# Designing a nanobody against Bphyt_1734

The target is the UPF0303 protein Bphyt_1734 from Paraburkholderia phytofirmans.

Target sequence: MDIAHDLQVIAAQEHTLVFPQFDADRAWQVGAYLHEVAKARGIPVAIDVRTFGQPLFFSLLDGATPDNIDWVRRKSNTVAHFRRSSYAIGLKLQQAGGTLADKHALAASEYASHGGAFPLTVAHAGVIGSITVSGLPQRADHELVVEALCAHLGHDYSKLALAKA

Starting nanobody, numbered sequentially along its chain: QVQLVESGGGLVQAGGTLKLSCAASGSISRFFKLAWYRQAPGKQRELVASIYNNGEAKYADSVKGRFTISKDNAENTLYLRMNSLKPEDTAVYYCKASTFEGRSKVDYWGQGTQVTVSS

Predicted starting complex, target first:
Amino acid sequence: MDIAHDLQVIAAQEHTLVFPQFDADRAWQVGAYLHEVAKARGIPVAIDVRTFGQPLFFSLLDGATPDNIDWVRRKSNTVAHFRRSSYAIGLKLQQAGGTLADKHALAASEYASHGGAFPLTVAHAGVIGSITVSGLPQRADHELVVEALCAHLGHDYSKLALAKA
Amino acid sequence: QVQLVESGGGLVQAGGTLKLSCAASGSISRFFKLAWYRQAPGKQRELVASIYNNGEAKYADSVKGRFTISKDNAENTLYLRMNSLKPEDTAVYYCKASTFEGRSKVDYWGQGTQVTVSS
Repeated sequence: MDIAHDLQVIAAQEHTLVFPQFDADRAWQVGAYLHEVAKARGIPVAIDVRTFGQPLFFSLLDGATPDNIDWVRRKSNTVAHFRRSSYAIGLKLQQAGGTLADKHALAASEYASHGGAFPLTVAHAGVIGSITVSGLPQRADHELVVEALCAHLGHDYSKLALAKA
Repeated sequence: QVQLVESGGGLVQAGGTLKLSCAASGSISRFFKLAWYRQAPGKQRELVASIYNNGEAKYADSVKGRFTISKDNAENTLYLRMNSLKPEDTAVYYCKASTFEGRSKVDYWGQGTQVTVSS
């Protein structure tokens, strides 16, 4: 069973992938990385980088749908609530055999515990927002965000990545 | 400012093997794409192989199965292992690294290393 190991890896990702400082230009750089990679790989995703309550970067790749945009909103809301990646929350719920509604009184219309939203953490400020991708299987959505943060922050992605499923 | 320096080129007989290196002056983890290009005399520069930060590699059809791109983030080095070399592989080989600086896409190029494959 890989859930416990995956949670350990995700905790390490969240602890390591911390911005020393953050502003609109850093948001743009992360978003542009995600956009260029998604375009090059031909993957139809929605991309969102935001502080809580304020969008800073948004793009759609050709083929992404309004459904992807709604997933972005719901996944990012989960990060805002728990200050953890949406994939970590989903894996914890899977391990416990529950749902956001059952365990946390959170409506599925407003929250998603599927992978793809990652906490935007700034040194000395904590989690101030989220980086979110929607349009791939949830593990792949999560890992694309991690890849982009590794590139932006100068970390070796191969040492922080989840094992390929 | 990142500098890229290629090495490992030279003269080799057909069927031979070479391993090219591209040493970066800084962390290669910051690049979303690293690549090898080549240019034969009188020809346009062409993509040989590329590798993304997640380890995914792509190859030109002419080199598939013979060439392998790889990187070592700890050593800040990109590699190209070239097996079963043919005279038509003769070219100057360049490494390229792509990133964003400010809001601009920026490409860094090395100065190249000559590979000559004799019949």

Every structure and binding effect here comes from computation, and none has been measured.

## Round 1

What happens when the binder's CDR3 loop takes G102Y and S104D together?

The pair is predicted to be very damaging, and the starting design stays. The backbone of G102 hydrogen-bonds to target Q29, while S104 only grazes target W28. The variant cannot be placed reliably on the target, and either mutation could be responsible.

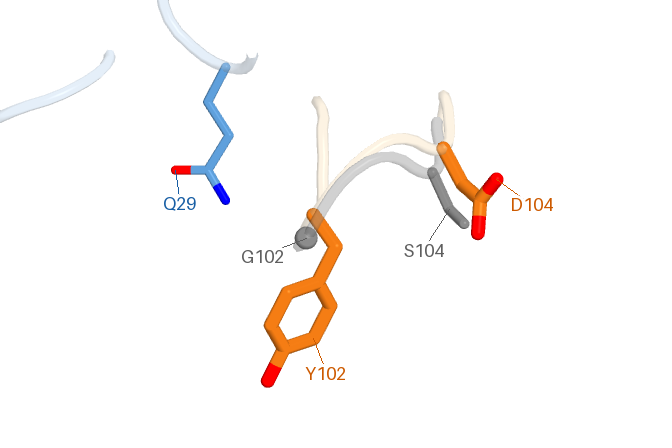
G102Y and S104D near target Q29, with old side chains gray, new ones orange and target residues blue. In every panel, a dashed line is a polar contact in that particular model; some don't hold up in repeat predictions, and the text doesn't count them.

## Round 2

How does N54V, in CDR2, fare on its own?

It is predicted to weaken binding and is dropped. N54 hydrogen-bonds to target R41 and rests against target E147 and Y157. Valine has no polar group to make that bond, which may matter, though the variant's position is too uncertain to tell.

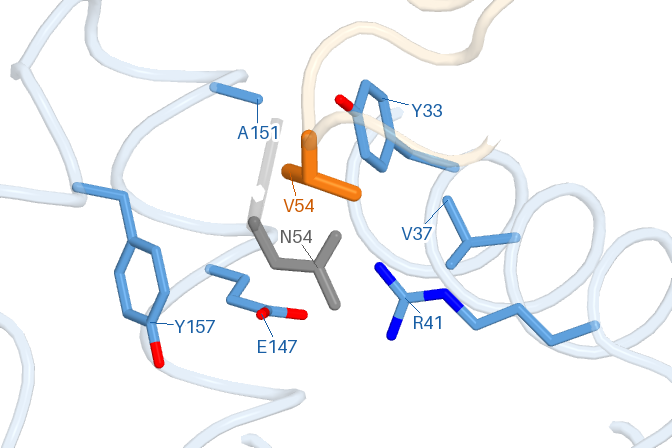
N54V among target Y33, V37, R41, E147, A151 and Y157.

## Round 3

What if N54V comes with E56D in CDR2, and T99A and S104G in CDR3?

This combination ranks higher and becomes the best design so far. V54 gives up the hydrogen bond to target R41 but still lies against E147 and Y157. D56 preserves the salt bridge to R41, position 99 has no lasting contact either way, and G104 skims target W28 as serine did. Binder F100 gains contact with target Q29, while framework residue N73 lets go of target D156.

Since N54V alone ranks lower, its companions evidently matter, but this round cannot say which.

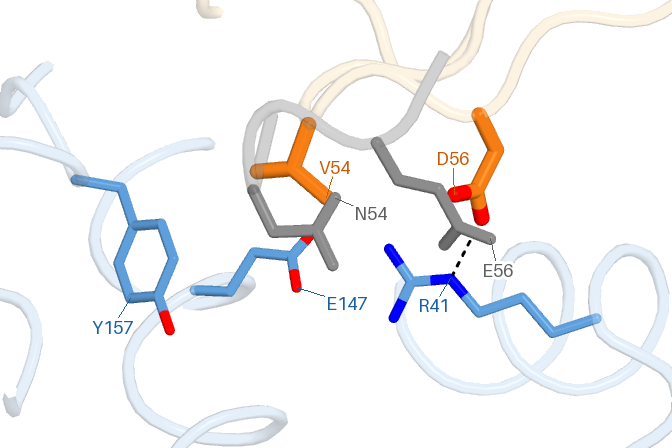
N54V and E56D beside target R41, E147 and Y157.

## Round 4

What does one added methyl group do, with G104A in CDR3?

It is predicted to be very harmful, so glycine stays. Both residues merely brush target W28. Binder Y52 gains contact with target E36, but F100 loses its own, and R103 no longer fits closely against target D25. Glycine allows backbone angles that other residues resist, so the loop may need it to seat its neighbours.

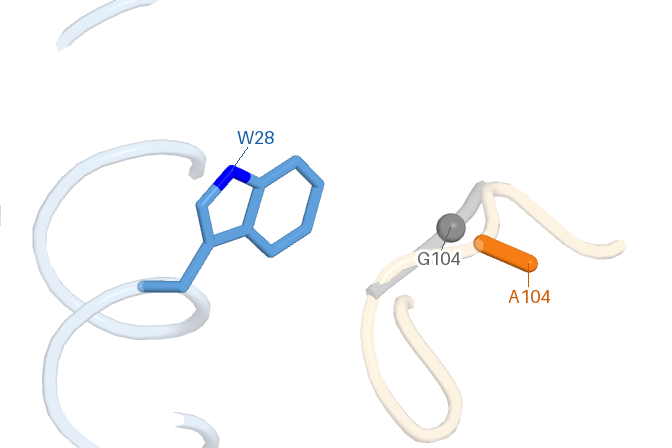
G104A next to target W28.

## Round 5

How does the same loop respond to G102N?

The variant is far less likely to bind, by the model, and is set aside. Its backbone still hydrogen-bonds to target Q29, so the contacts do not explain the drop. One possibility is that a side chain here strains the loop.

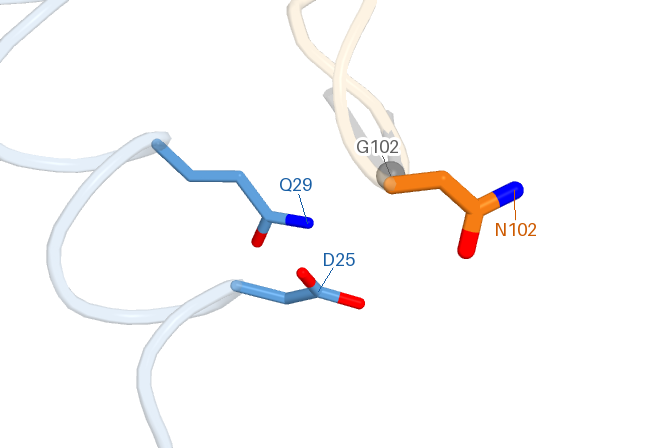
G102N near target D25 and Q29.

## Round 6

What comes of exchanging a ring for a branched side chain, with Y52L in CDR2?

The mutation is predicted to strengthen binding and is carried forward. Tyrosine lies against target A40, whereas leucine meets target V37, a natural hydrophobic partner. Binder N53 gains a hydrogen bond to the backbone of target A151, and V54 settles against target Y33, bonding to it through its own backbone. F100 loses contact with target E36. The smaller residue plausibly lets CDR2 sit more snugly on the target's helices.

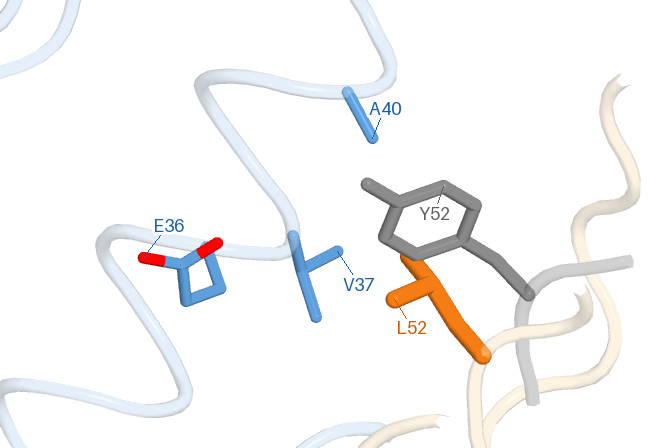
Y52L beside target E36, V37 and A40.

## Round 7

And if another CDR2 residue becomes leucine, through V54L?

The design ranks lower, so valine remains. V54 touches target Y33, V37 and E147, with its backbone bond to Y33. Leucine keeps only E147 of these and adds Y157. Binder N53 loses its hold on target Y33 and A151, although F100 regains E36. The longer side chain seems to undo the close fit of CDR2.

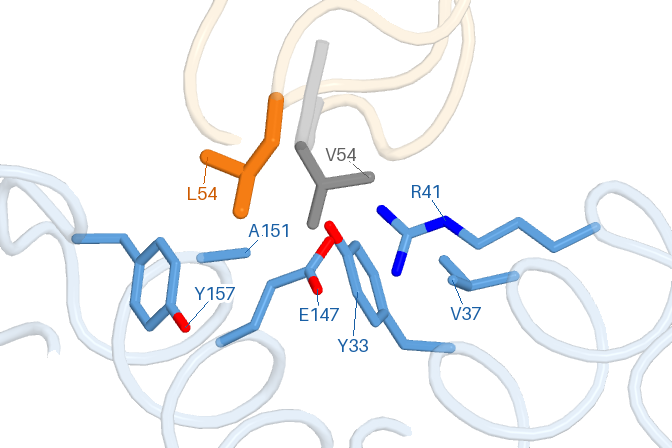
V54L among target Y33, V37, R41, E147, A151 and Y157.

## Round 8

What is the effect of G102T in CDR3?

It is predicted to weaken binding sharply and is discarded. G102 offers its backbone to target Q29, but the threonine variant finds no dependable placement. With asparagine also ranking far lower, the likely lesson is that this position needs glycine's small size or backbone freedom.

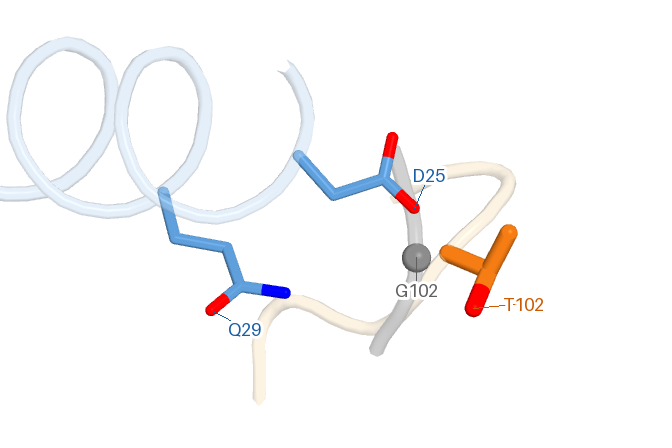
G102T near target D25 and Q29, with the variant laid onto the earlier design's pose.

## Round 9

How does R103W, one step along CDR3, turn out?

This mutation is predicted to be highly damaging, and arginine stays. R103 forms a salt bridge with target D25 and lies along A24 and W28. Tryptophan offers a broad surface but no positive charge. The variant's position is uncertain, so the missing charge and the rigid bulk are both possible causes.

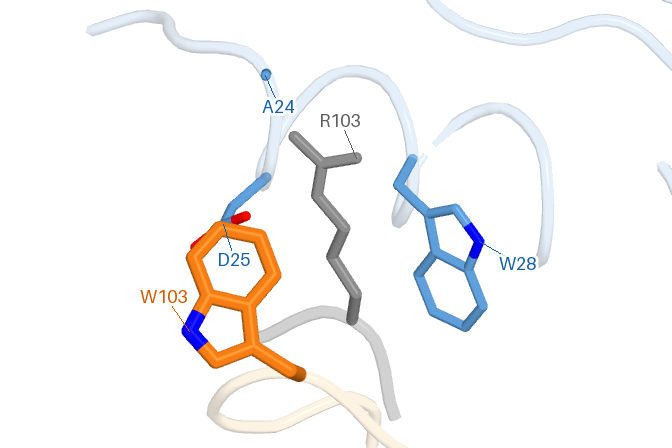
R103W near target A24, D25 and W28, with the variant laid onto the earlier design's pose.

## Round 10

What follows from pairing L52F in CDR2 with G104T in CDR3?

Together they are predicted to be harmful, and neither is kept. F52 reaches target E36 and A40 as well as leucine's partner V37, yet binder N53 and V54 both come away from target Y33. T104, like glycine, hardly meets target W28. Touching more residues need not mean a better fit, though the two mutations cannot be judged separately.

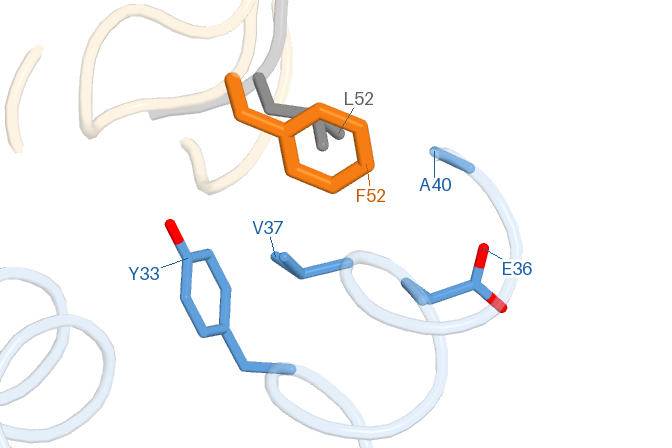
L52F beside target Y33, E36, V37 and A40.

## Round 11

What happens when all three CDRs change, with F32Y, L52P, F100Y and R103H?

The design ranks far lower and is not retained. It also docks differently. In CDR1, F32 lies on target Y33 and E36, whereas Y32 meets A151. P52 has no lasting partner in place of target V37.

F100 covers target W28, Q29, A32 and Y33, but Y100 moves to target E147 and Y157, with hydrogen bonds involving R41, H155 and Y157. H103 leaves the salt bridge with target D25 for Y157, A161, L162 and K164. These new contacts apparently do not make up for the original anchors.

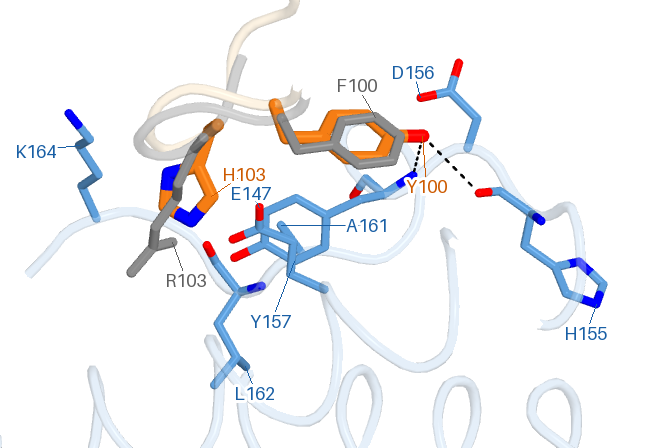
F100Y and R103H with target E147, H155, D156, Y157, A161, L162 and K164, the old binder laid onto the new pose.

## Round 12

What if D56E and A99T restore two of the binder's starting residues?

The pair is predicted to be advantageous and gives the new best design so far. D56 forms a salt bridge with target R41 but also sits near the like charge of target E147. E56 has neither interaction and only brushes R41. Position 99 still has no regular partner.

Binder L52 shifts from target V37 to A40 and R41, and N53 trades its bond to target A151 for one to Y33. Relief of charge repulsion may contribute, though neither mutation is tested alone.

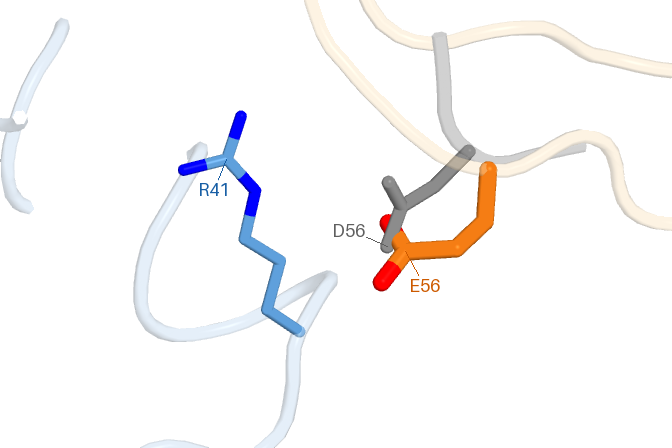
D56E beside target R41, with the old binder laid onto the new pose.

## Round 13

How do two small hydroxyl-bearing residues fare, with V54T and G104S?

They make the design much less likely to bind, by the model, and both are dropped. By now V54 rests against target E147 and Y157, its backbone bonded to R41, while G104 skims target W28. The variant has no trustworthy placement. Threonine makes a nonpolar contact more polar, and serine may restrict CDR3 as alanine seems to, so either could contribute.

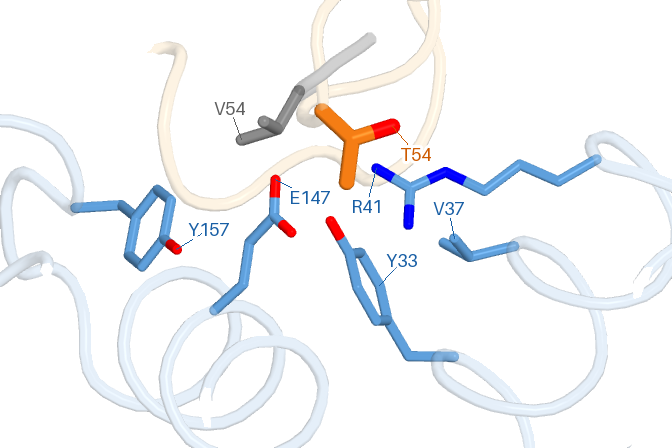
V54T among target Y33, V37, R41, E147 and Y157.

## Round 14

What about L52Y and G55N in CDR2, together with G102N and R103E in CDR3?

The set is predicted to be severely damaging and is left behind. L52 lies against target A40 and R41, and G55 just reaches R41, but the variant cannot be positioned with any certainty. E103 would bring a negative charge to target D25 in place of a salt bridge. G102N, at the Q29 contact, already ranks far lower alone, so little can be concluded about the others.

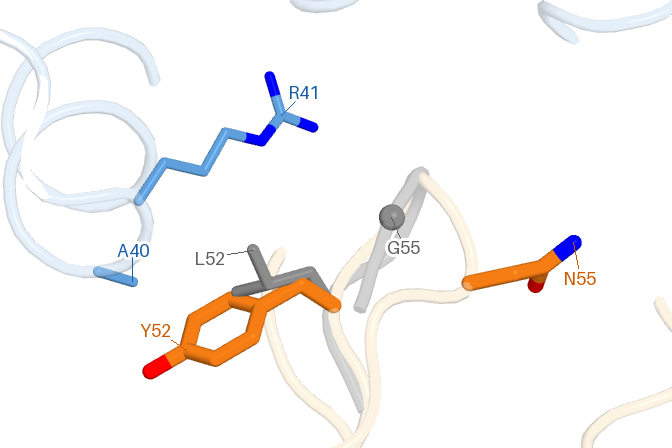
L52Y and G55N near target A40 and R41, with the variant laid onto the earlier design's pose.

## Round 15

What results from combining L52F, V54N, R103P and G104R?

Binding is predicted to weaken greatly, and the best design so far stands. F52 keeps leucine's partners, target A40 and R41, while N54 touches R41 but leaves target E147 and Y157. P103 forfeits the salt bridge to target D25 and only grazes W28 and Q29. R104 finds no stable partner.

Binder N53 swaps its bond to target Y33 for contact with E147, K58 gains a bond to the backbone of target R41, and F100 loses target Q29. Disruption of CDR3 is a plausible cause, though no mutation is isolated.

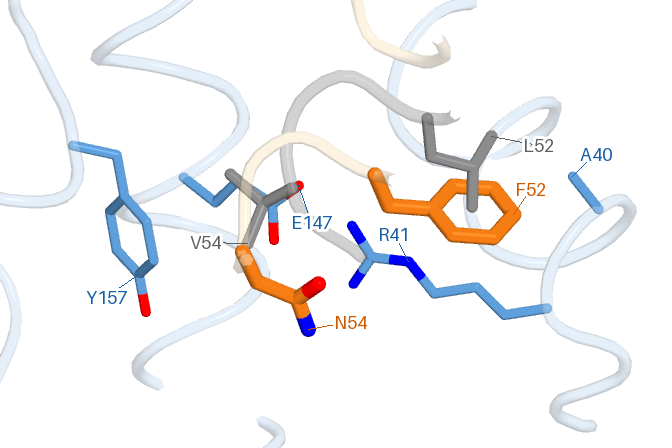
V54N and L52F beside target A40, R41, E147 and Y157.

## What the predictions favor

The best design overall comes from round 12. It differs from the start by Y52L, N54V and S104G, ranks far higher, and has a confidently modelled interface.

Final sequence: QVQLVESGGGLVQAGGTLKLSCAASGSISRFFKLAWYRQAPGKQRELVASILNVGEAKYADSVKGRFTISKDNAENTLYLRMNSLKPEDTAVYYCKASTFEGRGKVDYWGQGTQVTVSS

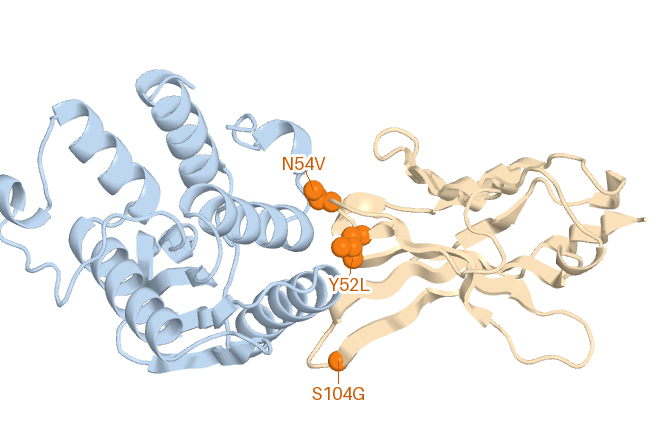
The whole final complex, with the target pale blue, the binder pale orange and the side chains that differ from the start as orange spheres.

The predictions favor a binder that covers the target's helical face from D25 to R41. Binder F32 lies on target Y33, E36 and V37, and F100 spans W28, Q29, A32, Y33 and E36, although neither phenylalanine is varied alone. Position 103 is best served by arginine, which pairs with target D25 and lies along W28. Glycine is preferred at 102, whose backbone bonds to target Q29, and at 104, probably for the shape of the loop.

In CDR2, the predictions favor moderate hydrophobic side chains: leucine at 52 against target A40 and R41, and valine at 54 against E147 and Y157, with valine's benefit depending on the rest of the design. Binder N53 and K58 add hydrogen bonds to target Y33 and the backbone of A40. A salt bridge from position 56 appears dispensable.

The changes to avoid, on these predictions, are adding side chains at 102 or 104, replacing R103, returning to an aromatic ring at 52 and lengthening the side chain at 54.